Client: How does a binder grip a surface that changes character every few residues? This site puts greasy V61, V69, L70 and V81 close to charged E21, K28, D43 and K64, with H45, H66 and the broad ring of W38 in between. The target is the DUF6129 domain-containing protein from Gammaproteobacteria, perhaps one domain of it.
Target sequence: MIAQEELEQVASHVTTHGLSEQVITELKSKFPGKHFTWCMEDDIHTGKPVYQAEAFSIYVVNSKEHCSVLTNDLDSASGYVLAETVVD
The starting binder is an antibody Fv, heavy chain and light chain.
Starting binder: VH: EVQLVESGPGLVQPSQSLSITCTVSGFPLAGYHIHWVRQSPGKGLEWLGVIHYDGGTDYNAAFISRLSITKDNSKSQVFFKMNSLQPNDTAVYYCDRSTVVYFALEYWGQGTLVTVSA VL: DVLMTQSPLSLPVSLGDQASISCRSSQTVPFDEDIYLLEWYLQKPGQSPKLLIYKASTRYYGVPDRFSGSGSGTDFTLKISRVEAEDLGVYYCFQSLHLPLTFGGGTKLEIK

Computed backbone of the complex, before any changes:
Amino acid sequence: MIAQEELEQVASHVTTHGLSEQVITELKSKFPGKHFTWCMEDDIHTGKPVYQAEAFSIYVVNSKEHCSVLTNDLDSASGYVLAETVVD
Amino acid sequence: EVQLVESGPGLVQPSQSLSITCTVSGFPLAGYHIHWVRQSPGKGLEWLGVIHYDGGTDYNAAFISRLSITKDNSKSQVFFKMNSLQPNDTAVYYCDRSTVVYFALEYWGQGTLVTVSA
Amino acid sequence: DVLMTQSPLSLPVSLGDQASISCRSSQTVPFDEDIYLLEWYLQKPGQSPKLLIYKASTRYYGVPDRFSGSGSGTDFTLKISRVEAEDLGVYYCFQSLHLPLTFGGGTKLEIK
């Protein structure tokens, strides 16, 4: 379960500090019950972000067994995919 | 461009250990899952295990007693180690990047042939 | 382990024919009601396998629309509407839900 307020805090943190392995570590520490993944947005082949900015998008996932599936339902979501935007 | 390249020893003596390095490029390894698959004439394609974006691992139970997968995100390298090789472990070994979600194996290395002498 | 059984083992065709390859799993592979974690790969001689279809019916990026996947439960099918020479090789199904992840035994698509 991801609260809208939590999503906004995650978005604000990434806006301020960018995306990096260090930022992922910081987010895991701040929200220890959630999973965080960093990738390139071109590698998200389907689905819609729940938050979109110029430099990144946020997708949420529901993890079941060993894999993650995109969802737009924050109530069932257990983790984040922080997708770095390719600038043309 | 996304690339995965396996580097292994080619020939291994029975009872010895196999070490293969998968070097990746074109993506930040820290965000992705890397699987290991082998292909042999006798058993076809076999999934061996995965190292997840966060360093967690899942292994095929048939191999778990002798298989270790680790990585170094800063070097963009994944390390595969399998102990106690026998001739029926002769195969082409692949590292694979799965899709960020749904675990489809979207990018495959070219594979490295490992022969265990009889 | 989930057993993946493909049929036929060999499928001889003429170029331009429609081809149909079957994959049966020993357990269902649903993630959700409408999502099955079932993939199809093509391996051409001397090459690594390449992803064609995932989630049973979704074509991977760059895969021609002559390839289609269908099925549910334990029964899945890959169809090629008009076989071209570049489609020849061995097709594998793969289930990606239950550990260990498992492949089918393969179906060789070859010229009559």

Consultant: A greasy side chain can cover the nonpolar strands, but buried charges and backbone groups need partners. Everything here, structures and binding outcomes alike, is computed; none of it has been measured at the bench. Numbering runs sequentially along each chain, not by an antibody scheme.

Client: Take heavy-chain G31E first. G31 sits in CDR-H1 and only grazes the target's T37 and W38. Is the mutant a worse binder than the starting design?

Consultant: Yes, it is predicted to bind worse, so the starting design stands. The model finds no settled position for E31, so contacts don't explain the loss. A plausible reason is that a bulky, charged side chain suits the space beside W38 poorly.

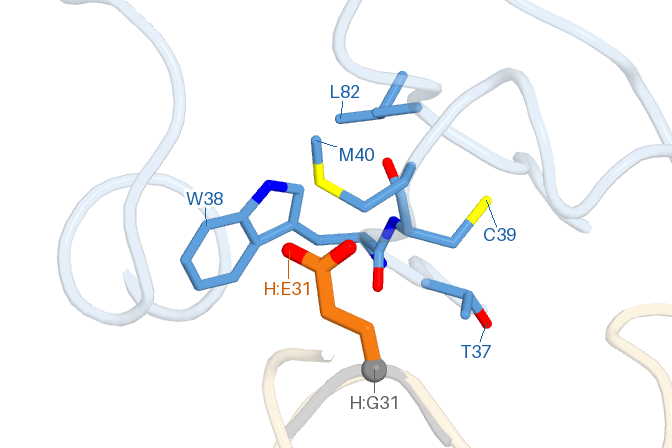
Heavy-chain G31E near the target's T37, W38, C39 and M40, with the old side chain gray, the new one orange and the target's residues blue. In every panel, a dashed line is a polar contact in that particular model; some don't hold up in repeat predictions, and the text doesn't count them.

Client: Next is a pair: heavy-chain Y102S in CDR-H3 with light-chain L97F in CDR-L3. Y102 pairs backbone to backbone with the target's S68 and packs on V69; L97's backbone hydrogen-bonds to H66. I'm tempted to drop this pair. Would that mean missing a better binder?

Consultant: No, drop it; predicted binding declines. Neither new side chain has a reliable placement. Serine is probably too small to replace tyrosine's packing on V69, but the step can't divide the blame between the two mutations.

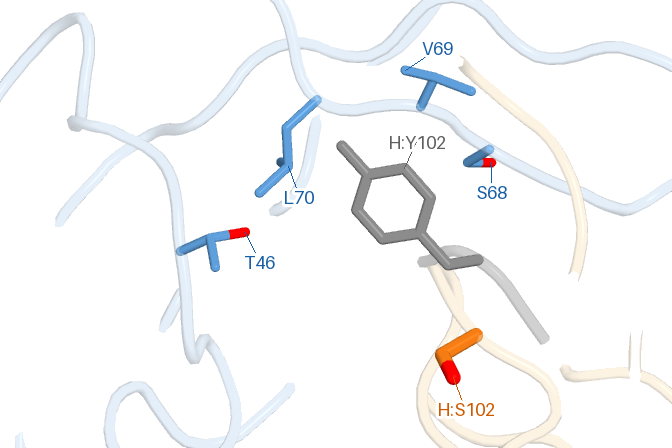
Heavy-chain Y102S beside the target's S68, V69 and L70.

Client: Is heavy-chain A30L worth pursuing for binding? A30, in CDR-H1, packs on the target's E21.

Consultant: Not for binding; the prediction is about the same, and A30 stays. L30 keeps E21 and adds W38, while heavy-chain P28 loses W38 and V100 loses V81. Those gains and losses may offset each other.

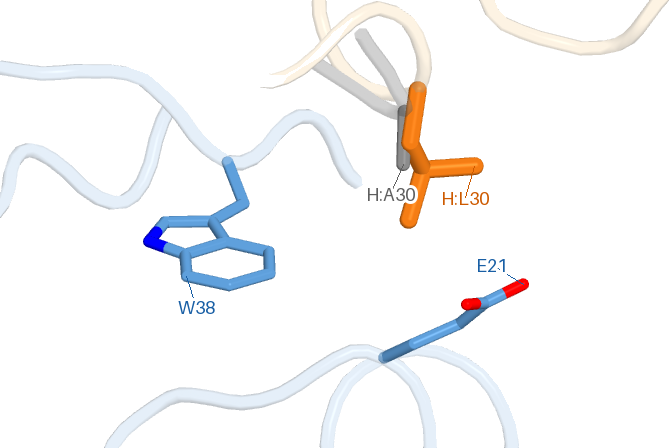
Heavy-chain A30L facing the target's E21 and W38.

Client: What about heavy-chain A30Y together with Y53N in CDR-H2? A30 still packs on E21, and Y53 packs on the target's T37. Does the pair help or hurt?

Consultant: It helps, by prediction, and both mutations carry forward. Y30 packs on E21, I24 and W38, while N53 hydrogen-bonds to T37. Elsewhere, heavy-chain Y102 gains a side-chain hydrogen bond to the backbone of L70, and light-chain L37 packs on C67. Tyrosine's larger aromatic surface may suit this patch, though the pair leaves each mutation's share unknown.

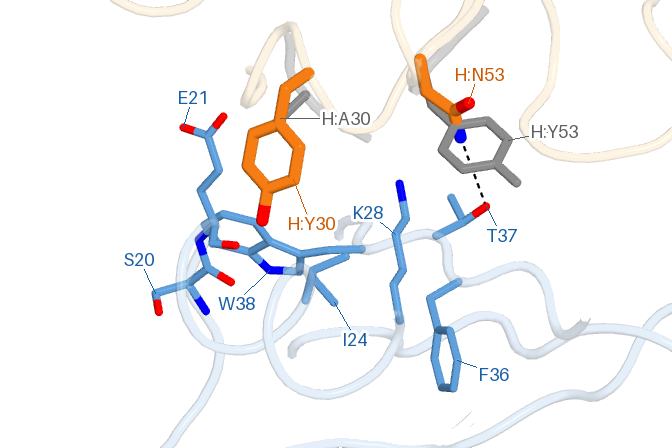
Heavy-chain A30Y and Y53N around the target's E21, I24, T37 and W38.

Client: Now heavy-chain Y32L with light-chain L37K, both in first CDR loops. Y32 packs on the target's C39 and D43, and its side chain hydrogen-bonds to D43 and to the backbone of M40. L37 packs on C67. In what direction, if any, would this move binding?

Consultant: Downward, and far, according to the prediction; neither mutation is kept. Neither new residue settles into a trustworthy position. Leucine's side chain can't form the hydrogen bonds that Y32 makes, which probably contributes, but the effect of L37K can't be separated out.

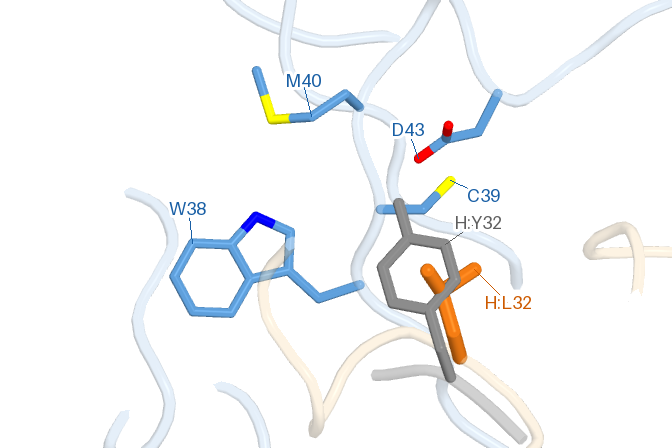
Heavy-chain Y32L near the target's W38, C39, M40 and D43.

Client: Let me return to heavy-chain G31E, now with Y30 and N53 in place. G31 still makes only slight contact with T37 and W38. Is this a worse binder than the best design so far?

Consultant: Yes, it is predicted to be far worse, and G31 stays. Again E31 has no dependable placement. The poor match between a charged side chain and W38's surroundings remains a reasonable guess; the contacts don't say why the drop is larger on this background.

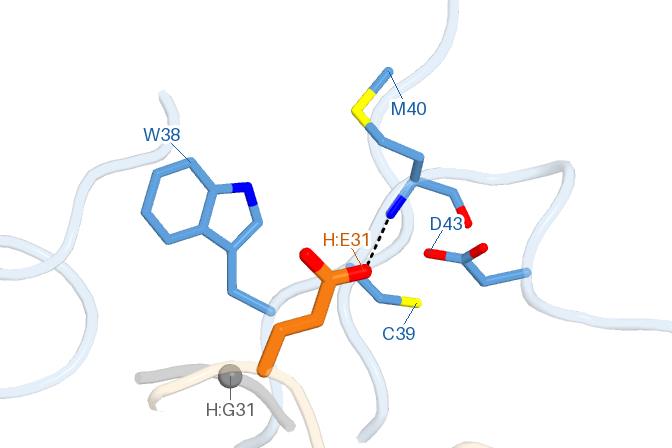
Heavy-chain G31E on the updated design, with the target's W38, C39, M40 and D43.

Client: Then heavy-chain G31T with light-chain L97Y. G31 has those same slight contacts, and L97's backbone hydrogen-bonds to H66. I'm inclined to leave the pair out. Would I miss a better binder?

Consultant: No, leave it out; binding is predicted to get worse. T31's side chain does hydrogen-bond to the backbone of W38, and T31 packs on C39. Y97 packs on H66 and pairs backbone to backbone with C67, which heavy-chain F103 now also touches. But Y30 loses I24, and Y32 loses C39 and its bond to M40's backbone. Those losses may outweigh the gains; the separate effects remain unresolved.

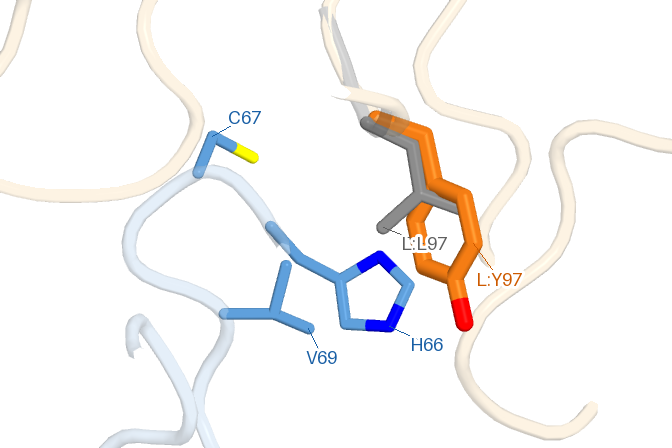
Light-chain L97Y, from the step that also carries heavy-chain G31T, near the target's H66, C67 and V69.

Client: Is heavy-chain F103N worth pursuing? F103 is in CDR-H3 and packs on the target's H66.

Consultant: Yes, it is predicted to bind better, so N103 joins the best design so far. Its side chain hydrogen-bonds to the backbone of H66, and it packs on C67. Y102 loses its bond to L70's backbone, and light-chain S96 loses its backbone bond to H66. Asparagine's ability to hydrogen-bond, which phenylalanine's side chain lacks, may be what pays here.

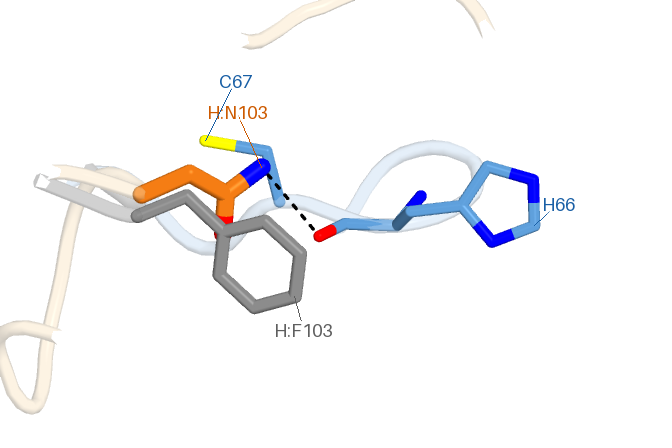
Heavy-chain F103N at the target's H66 and C67.

Client: Could threonine do the same job? Heavy-chain N103T would replace the side chain that now bonds to H66's backbone and packs on C67. Does it help or hurt?

Consultant: Neither; predicted binding is about the same, and N103 stays. T103 only brushes H66 and C67, but light-chain S96 regains its backbone bond to H66. That return may compensate for what N103 was providing.

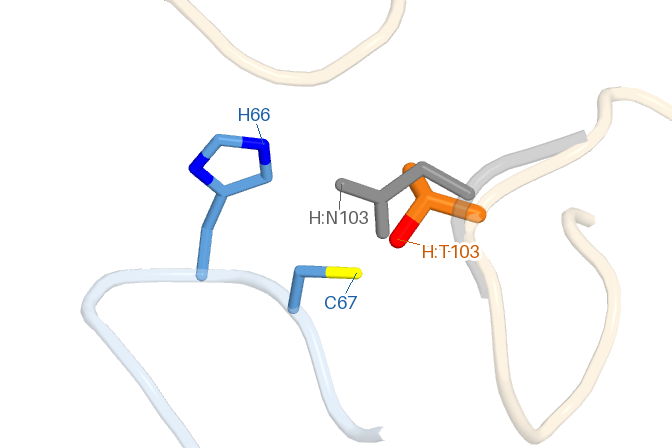
Heavy-chain N103T at the target's H66 and C67.

Client: Consider heavy-chain T99L, also in CDR-H3. T99 has only marginal contact with the target's H45. Which way would it move binding, if at all?

Consultant: Upward, by prediction, and L99 is carried forward. Its own contact with H45 remains marginal. Nearby, V101 gains packing on V61 and V69, and Y102 regains its side-chain bond to L70's backbone. Y102 loses its backbone pairing with S68, and N103 loses C67. The benefit may come indirectly, through better nonpolar packing by V101.

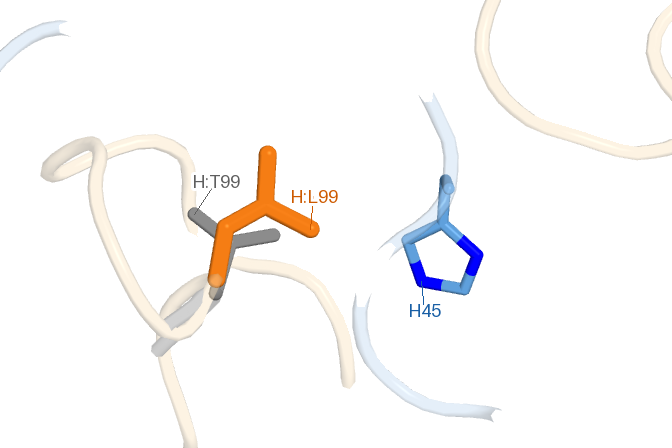
Heavy-chain T99L near the target's H45.

Client: Next, light-chain S96N and L97F, neighbours in CDR-L3. S96 lightly touches the target's C67, and L97 now packs on it. Is the double mutant a worse binder than the best design so far?

Consultant: Yes, it is predicted to bind worse, and neither is kept. Both new residues make backbone hydrogen bonds to H66. Heavy-chain V100 gains V81, and Y102 recovers its S68 pairing, but V101 loses V61, S68 and V69. Losing that packing may cost more than the new bonds return; the two mutations can't be judged separately.

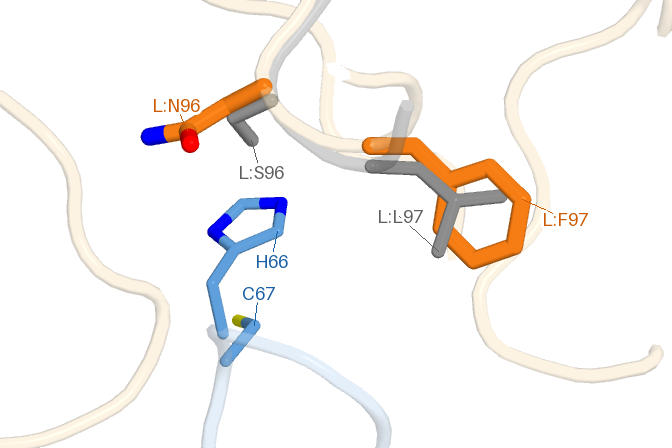
Light-chain S96N and L97F beside the target's H66 and C67.

Client: And light-chain Y60V with L99I? Y60, in CDR-L2, packs on the target's H45; L99, in CDR-L3, packs on H66. If I drop them, do I lose a better binder?

Consultant: No, drop them; predicted binding falls far. V60 has no steady contact with the target, whereas I99 still packs on H66. Heavy-chain V101 and light-chain I35 both lose V69. Valine's smaller, non-aromatic side chain may be a poor substitute at H45, but the pairing prevents a firm assignment.

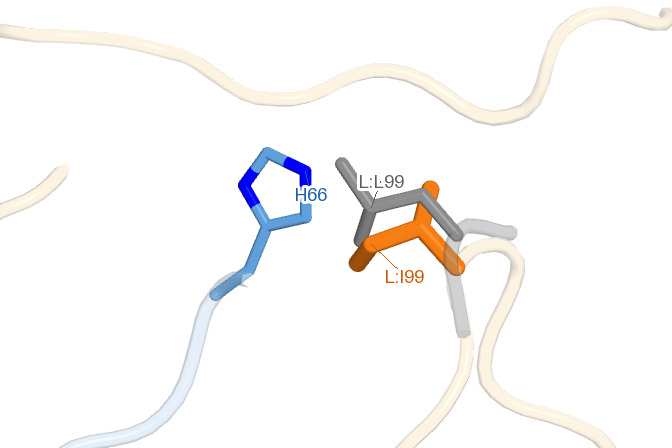
Light-chain L99I, from the step that also carries Y60V, against the target's H66.

Client: Is heavy-chain D54Y a variant to pursue? D54 is in CDR-H2, with slight contact to the target's K28.

Consultant: No, it is predicted to bind worse, and D54 stays. Y54 touches K28 just as lightly, so the contacts don't explain the decline. One possibility is that removing a negative charge near positive K28 gives up some attraction.

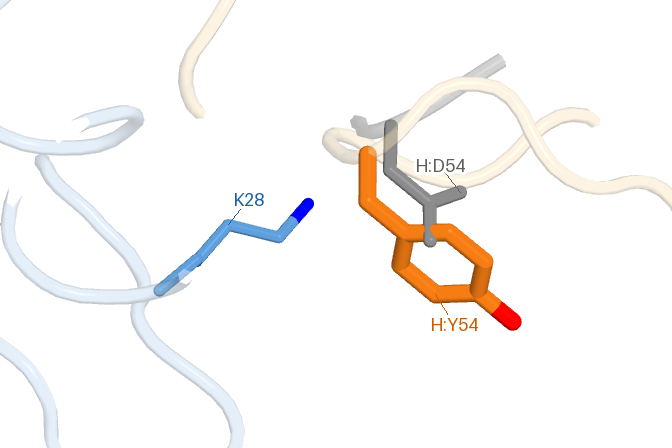
Heavy-chain D54Y near the target's K28.

Client: Light-chain L99F, then, on its own. L99 packs on H66. Helpful or harmful?

Consultant: Neither; predicted binding is about the same, so L99 remains. F99 also packs on H66. Both side chains are nonpolar, and this spot seems to accept either.

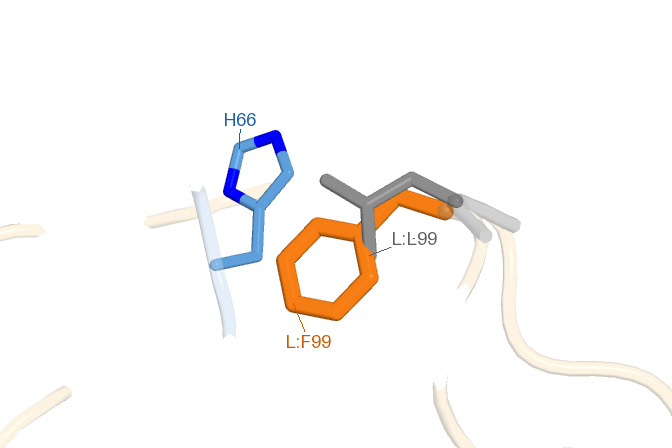
Light-chain L99F against the target's H66.

Client: Now light-chain L37F with L97Y. Both leucines pack on the target's C67. In what direction would the pair take binding?

Consultant: Upward, by prediction, and both enter the best design so far. F37 packs on C67 and V69, while Y97 keeps C67. Light-chain F31 loses its backbone bond to K64. F37's larger aromatic surface may help cover V69, though credit can't be split. L97Y also appears in the weaker pair with G31T, so its value may depend on its partners.

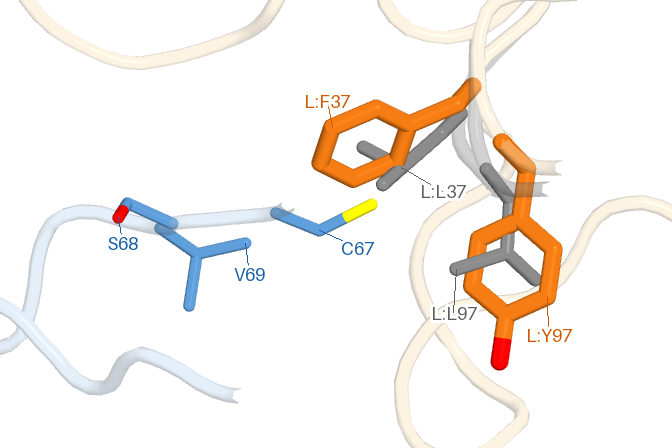
Light-chain L37F and L97Y at the target's C67, S68 and V69.

Client: What if charges go? Heavy-chain E106A removes a CDR-H3 residue that hydrogen-bonds to and packs on H45, yet sits near like-charged D43. Light-chain D32S removes a CDR-L1 salt bridge with K64. Is the result a worse binder?

Consultant: Yes, it is predicted to bind worse, and both acids stay. Neither A106 nor S32 holds a steady contact, although light-chain F31 regains its backbone bond to K64. Serine carries no charge to replace the salt bridge, a likely part of the loss; the share due to E106A is unknown.

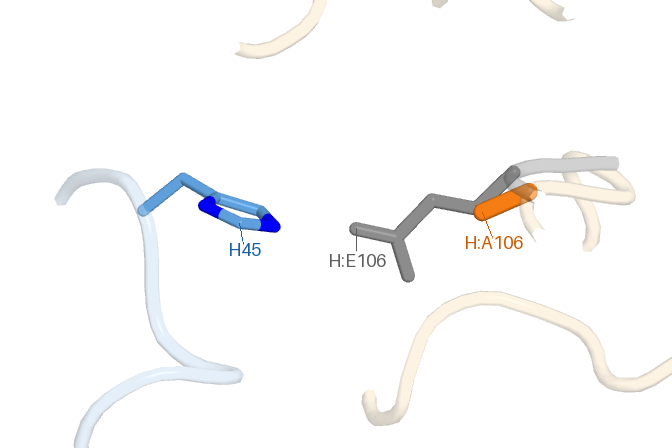
Heavy-chain E106A, from the step that also carries light-chain D32S, near the target's H45.

Client: Heavy-chain Y102H with light-chain L99F? Y102 pairs backbone to backbone with S68, packs on V69 and uses its side chain to bond to L70's backbone. L99 packs on H66. Would skipping this pair cost me a better binder?

Consultant: No, skip it; the prediction is far worse binding. H102 has no steady target contact, while F99 still packs on H66. V100 gains D43, but V101 loses S68 and V69. Since L99F alone is predicted to be neutral on an earlier background, the loss probably lies mostly with Y102H, whose smaller ring may not replace tyrosine's contacts.

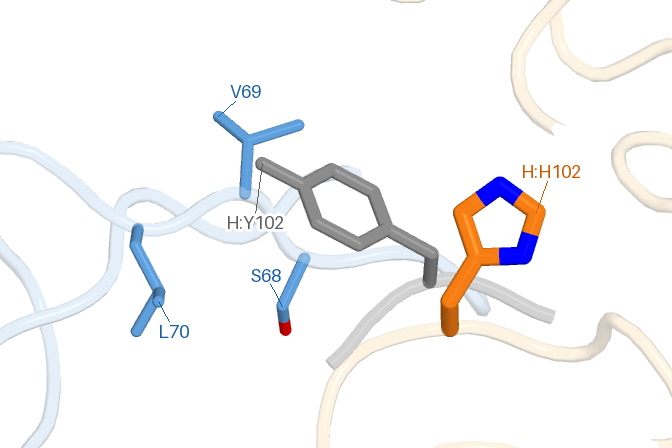
Heavy-chain Y102H beside the target's S68, V69 and L70.

Client: So which design comes out on top?

Consultant: The one carrying heavy-chain A30Y, Y53N, T99L and F103N with light-chain L37F and L97Y. It is predicted to bind far better than the start.
Final binder: VH: EVQLVESGPGLVQPSQSLSITCTVSGFPLYGYHIHWVRQSPGKGLEWLGVIHNDGGTDYNAAFISRLSITKDNSKSQVFFKMNSLQPNDTAVYYCDRSLVVYNALEYWGQGTLVTVSA VL: DVLMTQSPLSLPVSLGDQASISCRSSQTVPFDEDIYFLEWYLQKPGQSPKLLIYKASTRYYGVPDRFSGSGSGTDFTLKISRVEAEDLGVYYCFQSYHLPLTFGGGTKLEIK

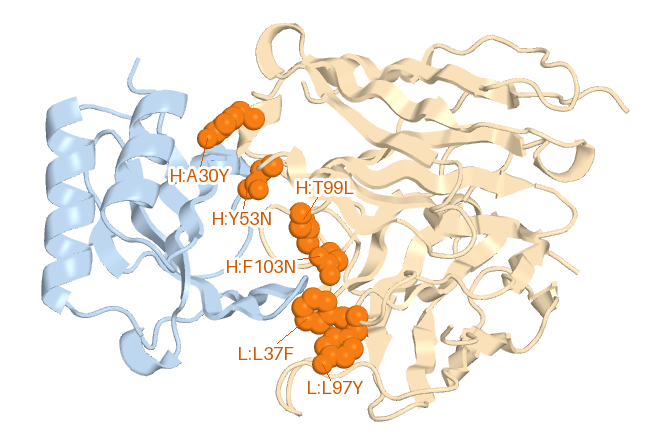
The whole final complex, with the target pale blue, the binder pale orange and the side chains that differ from the start shown as orange spheres.

Client: What does this target want from a binder?

Consultant: The predictions favor aromatic side chains that can also hydrogen-bond at heavy-chain 32 and 102. Y32 serves C39, M40 and D43; Y102 serves S68, V69 and L70. Avoid the tested replacements there, though each was tried alongside another mutation. At heavy-chain 30, tyrosine looks promising over E21, I24 and W38, while leucine alone gains nothing. Keep G31 small: glutamate loses on both backgrounds, and threonine loses in a pair.

At heavy-chain 103, a polar residue is favored over phenylalanine near H66, with asparagine and threonine about equal. Leucine at heavy-chain 99 helps, probably indirectly, and V101's nonpolar packing on V61, V69 and L70 deserves protection. On the light chain, an aromatic at 37 fits C67 and V69, and tyrosine at 97 works beside it, but those credits remain shared. Position 99 tolerates leucine or phenylalanine against H66.

Keep the acids: heavy-chain D54 near K28 and, with less certainty because they were removed together, heavy-chain E106 at H45 and light-chain D32 at K64. Retain light-chain Y60 at H45 too, with similar caution. Above all, weigh a new contact against what its neighbours lose; several variants here gain contacts and are still predicted to bind worse.